# Pairing a minibinder with the strands of a lectin domain

An exposed strand poses a double chemical problem: its backbone offers hydrogen bonds that demand precise alignment, while its side chains present a patchwork of oily, polar and charged groups. Here a 67-residue minibinder meets such a site on a C-type lectin domain-containing protein, mainly through the binder's fourth strand.

Target sequence: MFIQLFLVCFLVFAQNANATPVGGYVPINDKEMIFSYSPSTMELQRYQDSLYYFQTIFKGTFFQAMQFCKFHGMELVSIESKDENDFLHEALSKFLTAGDYLFWSSGIKVEPDNRWEWMGTGKPISYFNWLAGQPGNTATERYLELRHLNANREIVYNDQVVTQANYAICEVSIPKTINL

Starting binder: GITVLEVERVAPDGRRTTVYAQRDGDRASLLIVETRPDSDIVLLLAIARLRNVRSDARLRAIAESYL

Backbone model:
Amino acid sequence: MFIQLFLVCFLVFAQNANATPVGGYVPINDKEMIFSYSPSTMELQRYQDSLYYFQTIFKGTFFQAMQFCKFHGMELVSIESKDENDFLHEALSKFLTAGDYLFWSSGIKVEPDNRWEWMGTGKPISYFNWLAGQPGNTATERYLELRHLNANREIVYNDQVVTQANYAICEVSIPKTINL
Amino acid sequence: GITVLEVERVAPDGRRTTVYAQRDGDRASLLIVETRPDSDIVLLLAIARLRNVRSDARLRAIAESYL
């Protein structure tokens, strides 16, 4: 009985479908499906209950980076501790070739208090790691840029204008669970 | 309340498929990944968001269908 149930589950998706309907594709009405994304390849890095995608294929504005992450079911990254920063720096160092790399995060300077917040959670940012001389605090530099620099052993922060073309780091959380 | 569950399958070559699933009311989300014992890389296989998932048993059945 239990072996039979396991085999049935294993066989449900034994085959891929290569058929591409032409001119007549109508999805089966699935009252349960809102969104589904199945990438051909997307490699993630894990830190505790977080998974990260390092989007280094194209540079975009802050909103383009945000939309990319959202389209893939993720959010722009939040860095909530020194330990998380250290992990991301090390993971990026193994992933990247030599050079300086700039990434969008979810950090936004929010009016009227001009407080830095992680957009995904709405929480005030409490862990900062500004590049020396930053933030510039200009009226238009309201978006938190992360820098992986050859000269630094950690990810450093810069306030940046929305139109700066940067790479992105996307994040998704794993729900905490114990299968008992 | 919120239900959280995790189901997995380990292939003969050590590849592990894990489905992380969560239900809040009639809404659910699933994150399907593959890992290997000799790598820190996690391969994203699928993300799904659902409505009208009205029981934890239904959530588990859907999660298991990705294995």

All structures and binding effects described here are computed rather than measured. Each round mutates the parent sequence, meaning the best design so far. Residues belong to the binder unless identified as the target's.

## The binder's sheet

Q: Can you tell me whether L5Y with L45A damages the interface?

A: Yes, predicted binding suffers greatly, and the parent sequence stays. L5, on the first strand, has no consistent target contact, and L45, on the fourth, only grazes target Y37, S38 and P39. The mutant cannot be placed reliably, and these sparse contacts neither explain the loss nor single out a mutation.

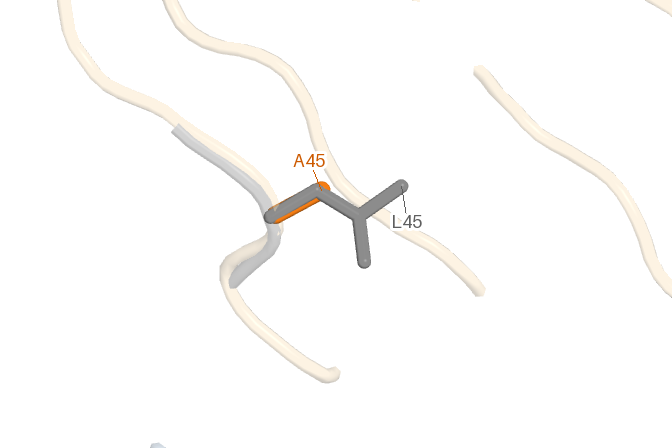
L45A overlaid on the parent's pose, with the old side chain gray and the new one orange; target residues, blue in other close-ups, are too distant to appear. These views use one predicted model apiece and draw its polar contacts as dashes; the discussion ignores those that don't recur across predictions.

Q: How would you evaluate the effect of V4K on affinity?

A: Predicted affinity decreases, so V4 stays. This first-strand valine rests against target P175 and T177, whereas the lysine mutant's placement is uncertain. A long, charged side chain may be a poor substitute in a compact nonpolar contact.

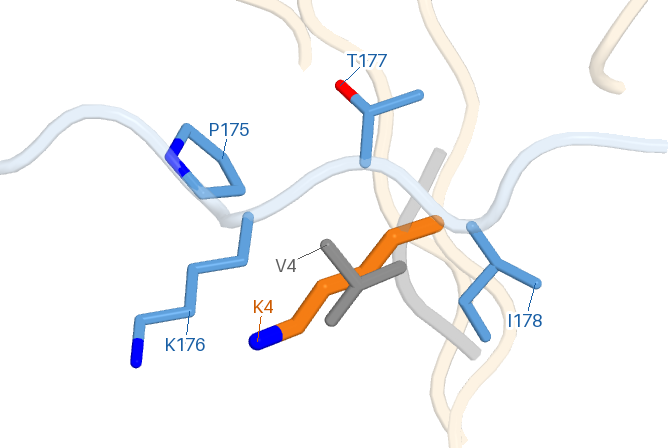
V4K beside target P175, K176, T177 and I178.

Q: Does L43R hurt binding?

A: No, it is predicted to help greatly, and it enters the parent sequence. On the fourth strand, L43 lies against target T41, while R43 only brushes target S40, T41 and M42. Elsewhere, I47 gains contact with target F35, and L31 moves from target V172 to I174. Arginine may suit these partly polar surroundings near the acidic target E43, although no salt bridge is modelled.

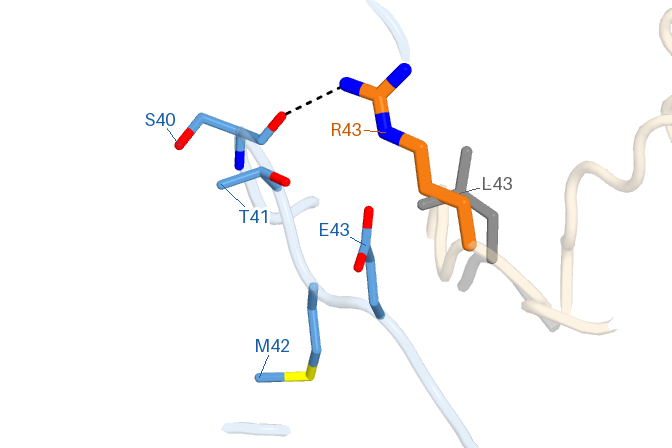
L43R with target S40, T41, M42 and E43.

Q: If V42E were made, would you call the result a stronger or weaker binder?

A: Much weaker, by prediction, so V42 stays. This fourth-strand valine pairs its backbone with target L44 and touches target L51. No dependable pose emerges with glutamate, perhaps because a charge is costly to bury beside leucines.

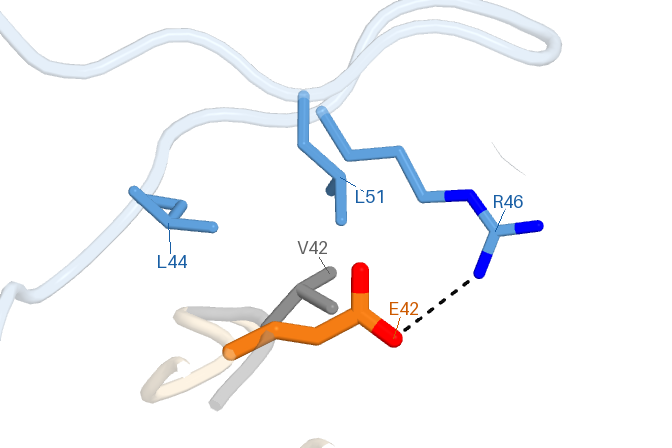
V42E near target L44, R46 and L51.

Q: Would you say Q22E damages the interface?

A: No, it is expected to benefit binding, and E22 is carried forward. Both side chains reach from the second strand to target P175. The mutation adds negative charge with little change in shape, but the unchanged contact leaves the gain unexplained.

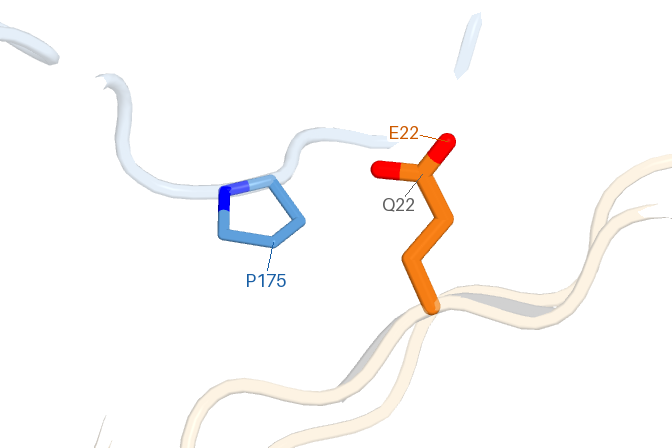
Q22E next to target P175.

## The helix, the preceding loop and the pairing strand

Q: What effect does N52W with Y66F have on affinity?

A: Predicted affinity increases, and both join the parent sequence. In the loop, N52 hydrogen-bonds to the backbone of target K31, whereas W52 merely skims target K31, E32 and M33. In the helix, residue 66 loses its hydroxyl and moves from target I28 to Y37.

The fourth strand also adjusts: L45 gains a backbone bond to target S40, I47 loses one to target Y37, and A46 moves from target S38 to Y37. Closer nonpolar packing around that tyrosine may help, but this round cannot apportion credit between the mutations.

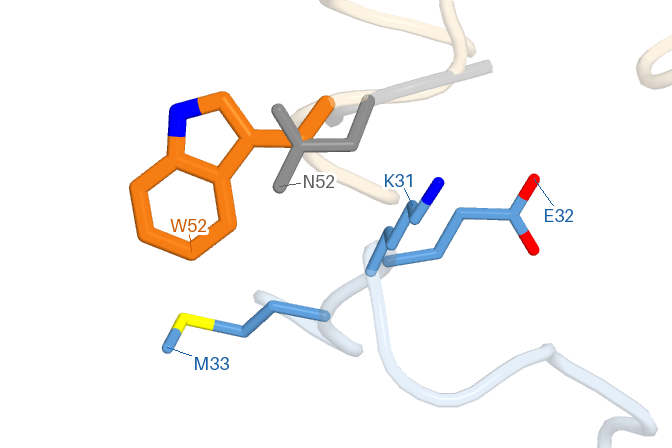
N52W alongside target K31, E32 and M33.

Q: Does V53G hurt binding?

A: Yes, it hurts predicted binding, so V53 remains. This loop valine has only a glancing contact with target E32, and glycine makes no lasting one. So small a difference explains little, though glycine might make the loop too flexible.

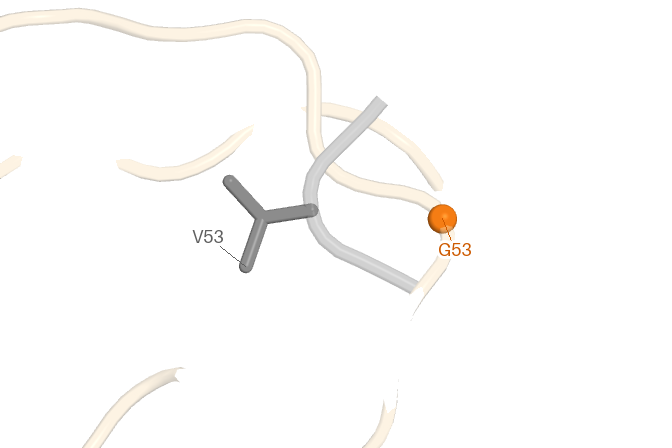
V53G, with the old binder overlaid on the new pose and no target residue near enough to draw.

Q: If R43F and F66Y were made, would the binder be stronger or weaker?

A: Far weaker in the prediction, and neither is kept. R43 lightly touches target T41 and M42, whereas F43 lies against target E43. Residue 66 returns from target Y37 to I28. Despite some new packing elsewhere, L45 loses its backbone bond to target S40, and A46 leaves target Y37. An oily ring beside a carboxylate may be unfavorable, but either mutation could contribute.

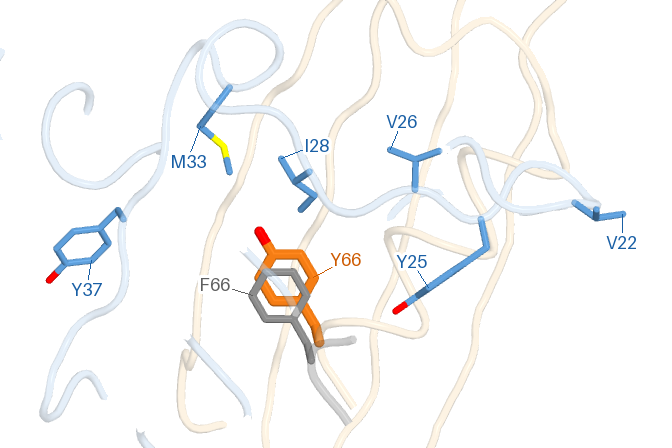
F66Y among target Y25, I28, M33 and Y37.

## The fourth strand from position 46 to 51

Q: Can you tell whether A46F with R51V damages the interface?

A: Yes, binding is expected to suffer badly, and the parent sequence stands. A46 sits against target Y37, while the bulkier F46 meets target S36. R51 pairs its backbone with target M33 and contacts target M33 and F35; V51 keeps only the packing against that methionine. Backbone bonds from L45 and I47 to target S40 and S38 also vanish, suggesting disturbed strand pairing that cannot be assigned to either mutation alone.

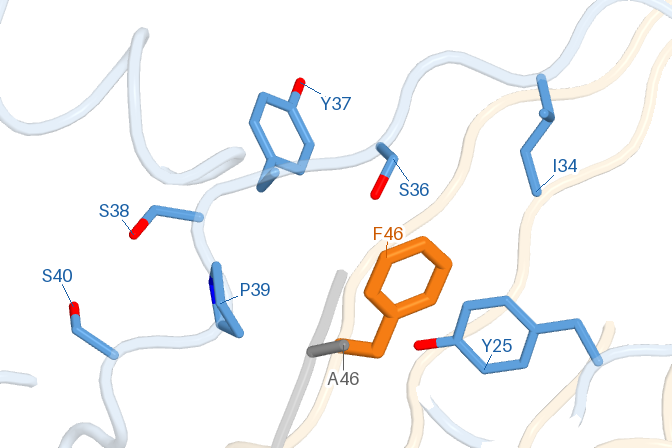
A46F with nearby target residues, including S36, Y37 and S38.

Q: How would you assess the effect of A46R on affinity?

A: Modelled affinity decreases, so A46 is retained. Arginine trades alanine's contact with target Y37 for a hydrogen bond to target S36 and contact with target S38. The binder shifts, making some new contacts but losing the backbone bonds from L45 to target S40 and from I47 to target S38. Together with the previous round, this suggests that a small residue here preserves strand alignment.

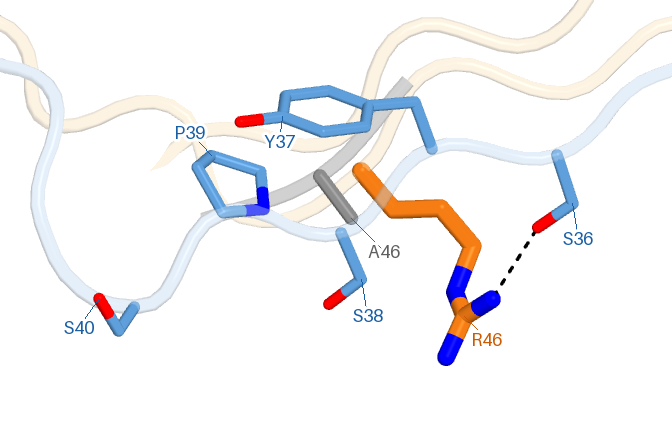
A46R along target residues S36 to S40.

Q: Does I47R with L50E hurt binding?

A: Yes, it hurts predicted binding severely, and both are dropped. I47 pairs its backbone with target S38 and nestles against target G73 and V172; R47 keeps only the glycine contact, adding a hydrogen bond to its backbone. L50 contacts target I28 and I34, whereas E50 sits near the similarly negative target D30. R49 also loses its bonds to target F35 and G73. Lost hydrophobic packing and charge repulsion are both plausible causes.

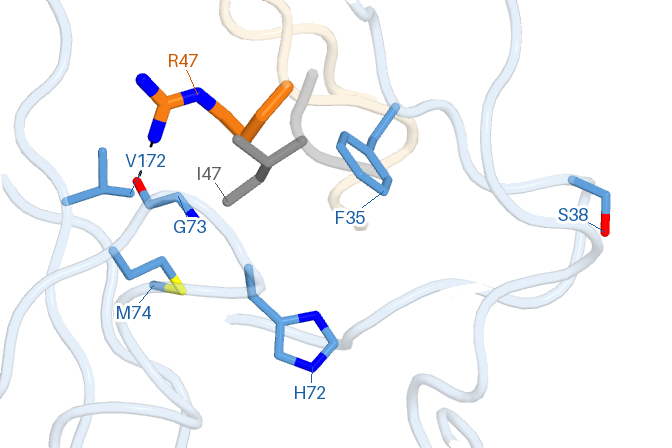
I47R amid target F35, S38, G73 and V172.

## The start of the fourth strand and its neighbors

Q: With V33I and L44G, would you call the binder stronger or weaker?

A: Much weaker, as computed, so neither is adopted. On the third strand, residue 33 grazes target L51 before and after. Binder L44 fits against target S40, M42 and L44; glycine retains only the backbone bond to target M42, and the pose shifts. Losing the leucine seems the likelier cause, though this round does not isolate it.

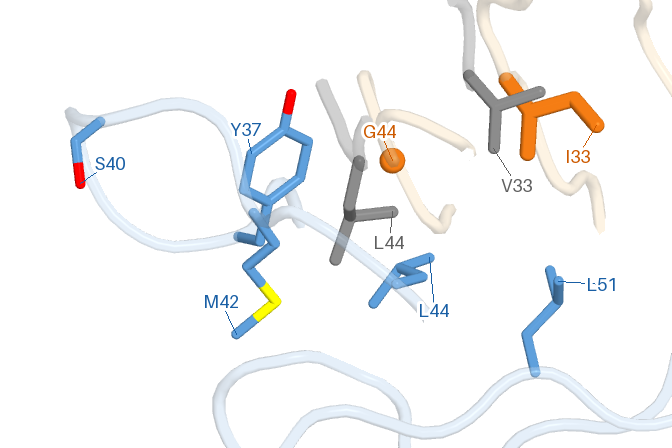
L44G and V33I with target Y37, S40, M42, L44 and L51.

Q: Could you tell me whether R43Y damages the interface?

A: Yes, predicted binding suffers greatly, and R43 stays. Tyrosine exchanges arginine's light contact with target T41 and M42 for packing against target E43, as phenylalanine does. Again L45 loses its bond to target S40, and A46 leaves target Y37. A flexible, positive side chain may fit here better than a ring or a leucine.

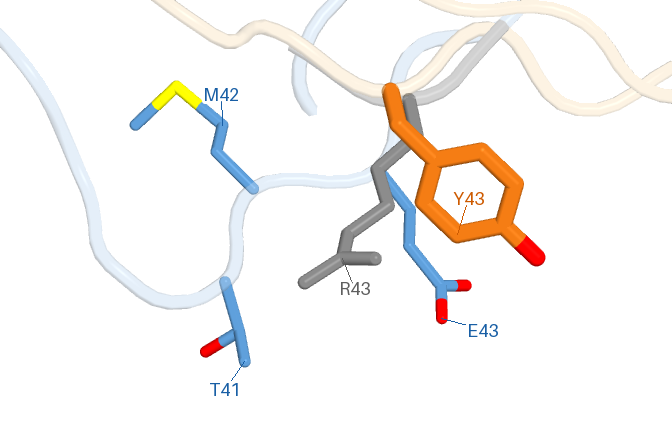
R43Y beside target T41, M42 and E43.

Q: What is the effect of D40S with R43Y on affinity?

A: Predicted affinity decreases sharply, leaving the parent sequence unchanged. D40, in a loop, just reaches target L44, while serine has no persistent contact. Y43 again leaves target T41 and M42 for E43. R43Y alone gives a large predicted loss, and D40S does not rescue it.

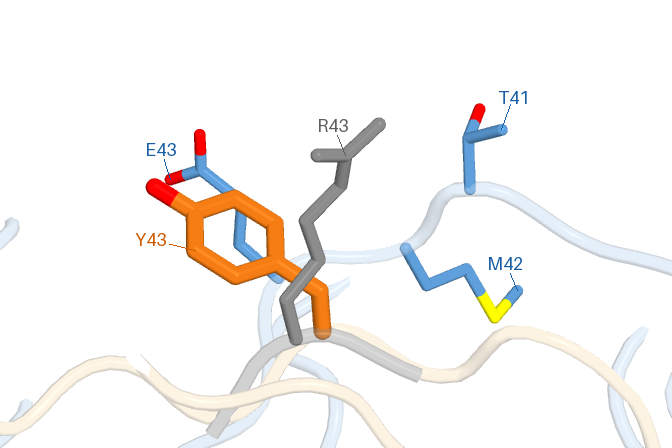
R43Y in the double mutant, with target T41, M42 and E43.

Q: Does L44A hurt binding?

A: Yes, it is predicted to hurt greatly, so leucine stays. Alanine still touches target L44 but loses the packing against target S40 and M42 and the backbone bond to the latter. L45 and I47 lose their backbone bonds to the target too, suggesting that leucine's bulk anchors this stretch of strand.

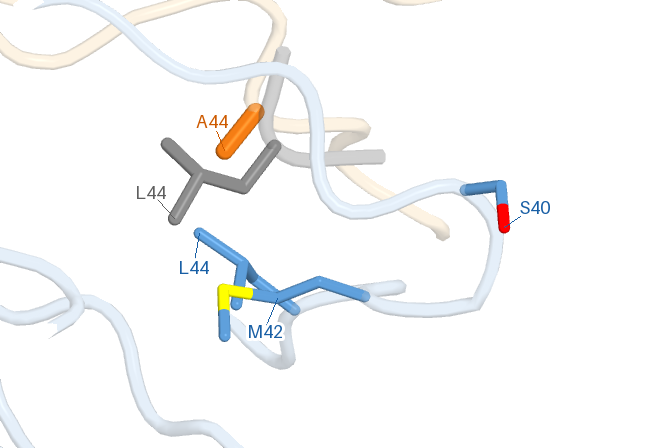
L44A facing target S40, M42 and L44.

## The whole interface

The best design carries Q22E, L43R, N52W and Y66F. It is predicted to bind far better than the start, with a confidently modelled interface.

Final binder: GITVLEVERVAPDGRRTTVYAERDGDRASLLIVETRPDSDIVRLLAIARLRWVRSDARLRAIAESFL

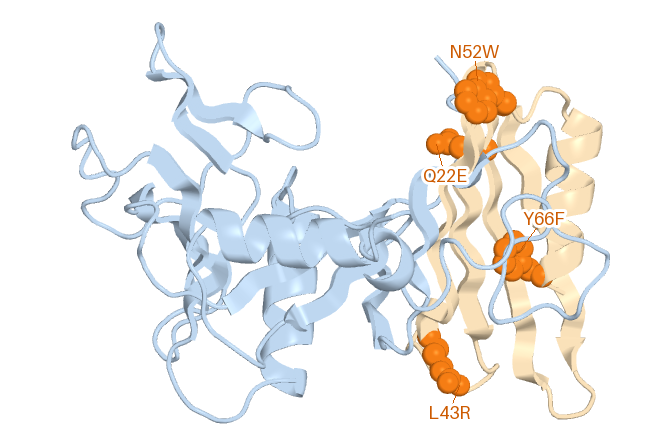
The final complex, with the target pale blue, the binder pale orange and the side chains that differ from the start as orange spheres.

The predictions favor a fourth strand whose backbone pairs with the target through V42, L44, L45, I47, R49 and R51. Its side chains are best kept nonpolar at 42, bulky and hydrophobic at 44, and small at 46, with arginine at 43. Off this strand, they favor valine at 4 and glutamate at 22, both against target P175. Hydrophobic I47 and L50, and aromatic W52 and F66, are supported only by paired mutations.

The same predictions argue against lysine at 4, glutamate at 42, aromatic rings at 43, a shortened side chain at 44, bulk at 46 and glycine at 53. New side-chain contacts seem to be worth little when they cost the strand its pairing with target S38 and S40.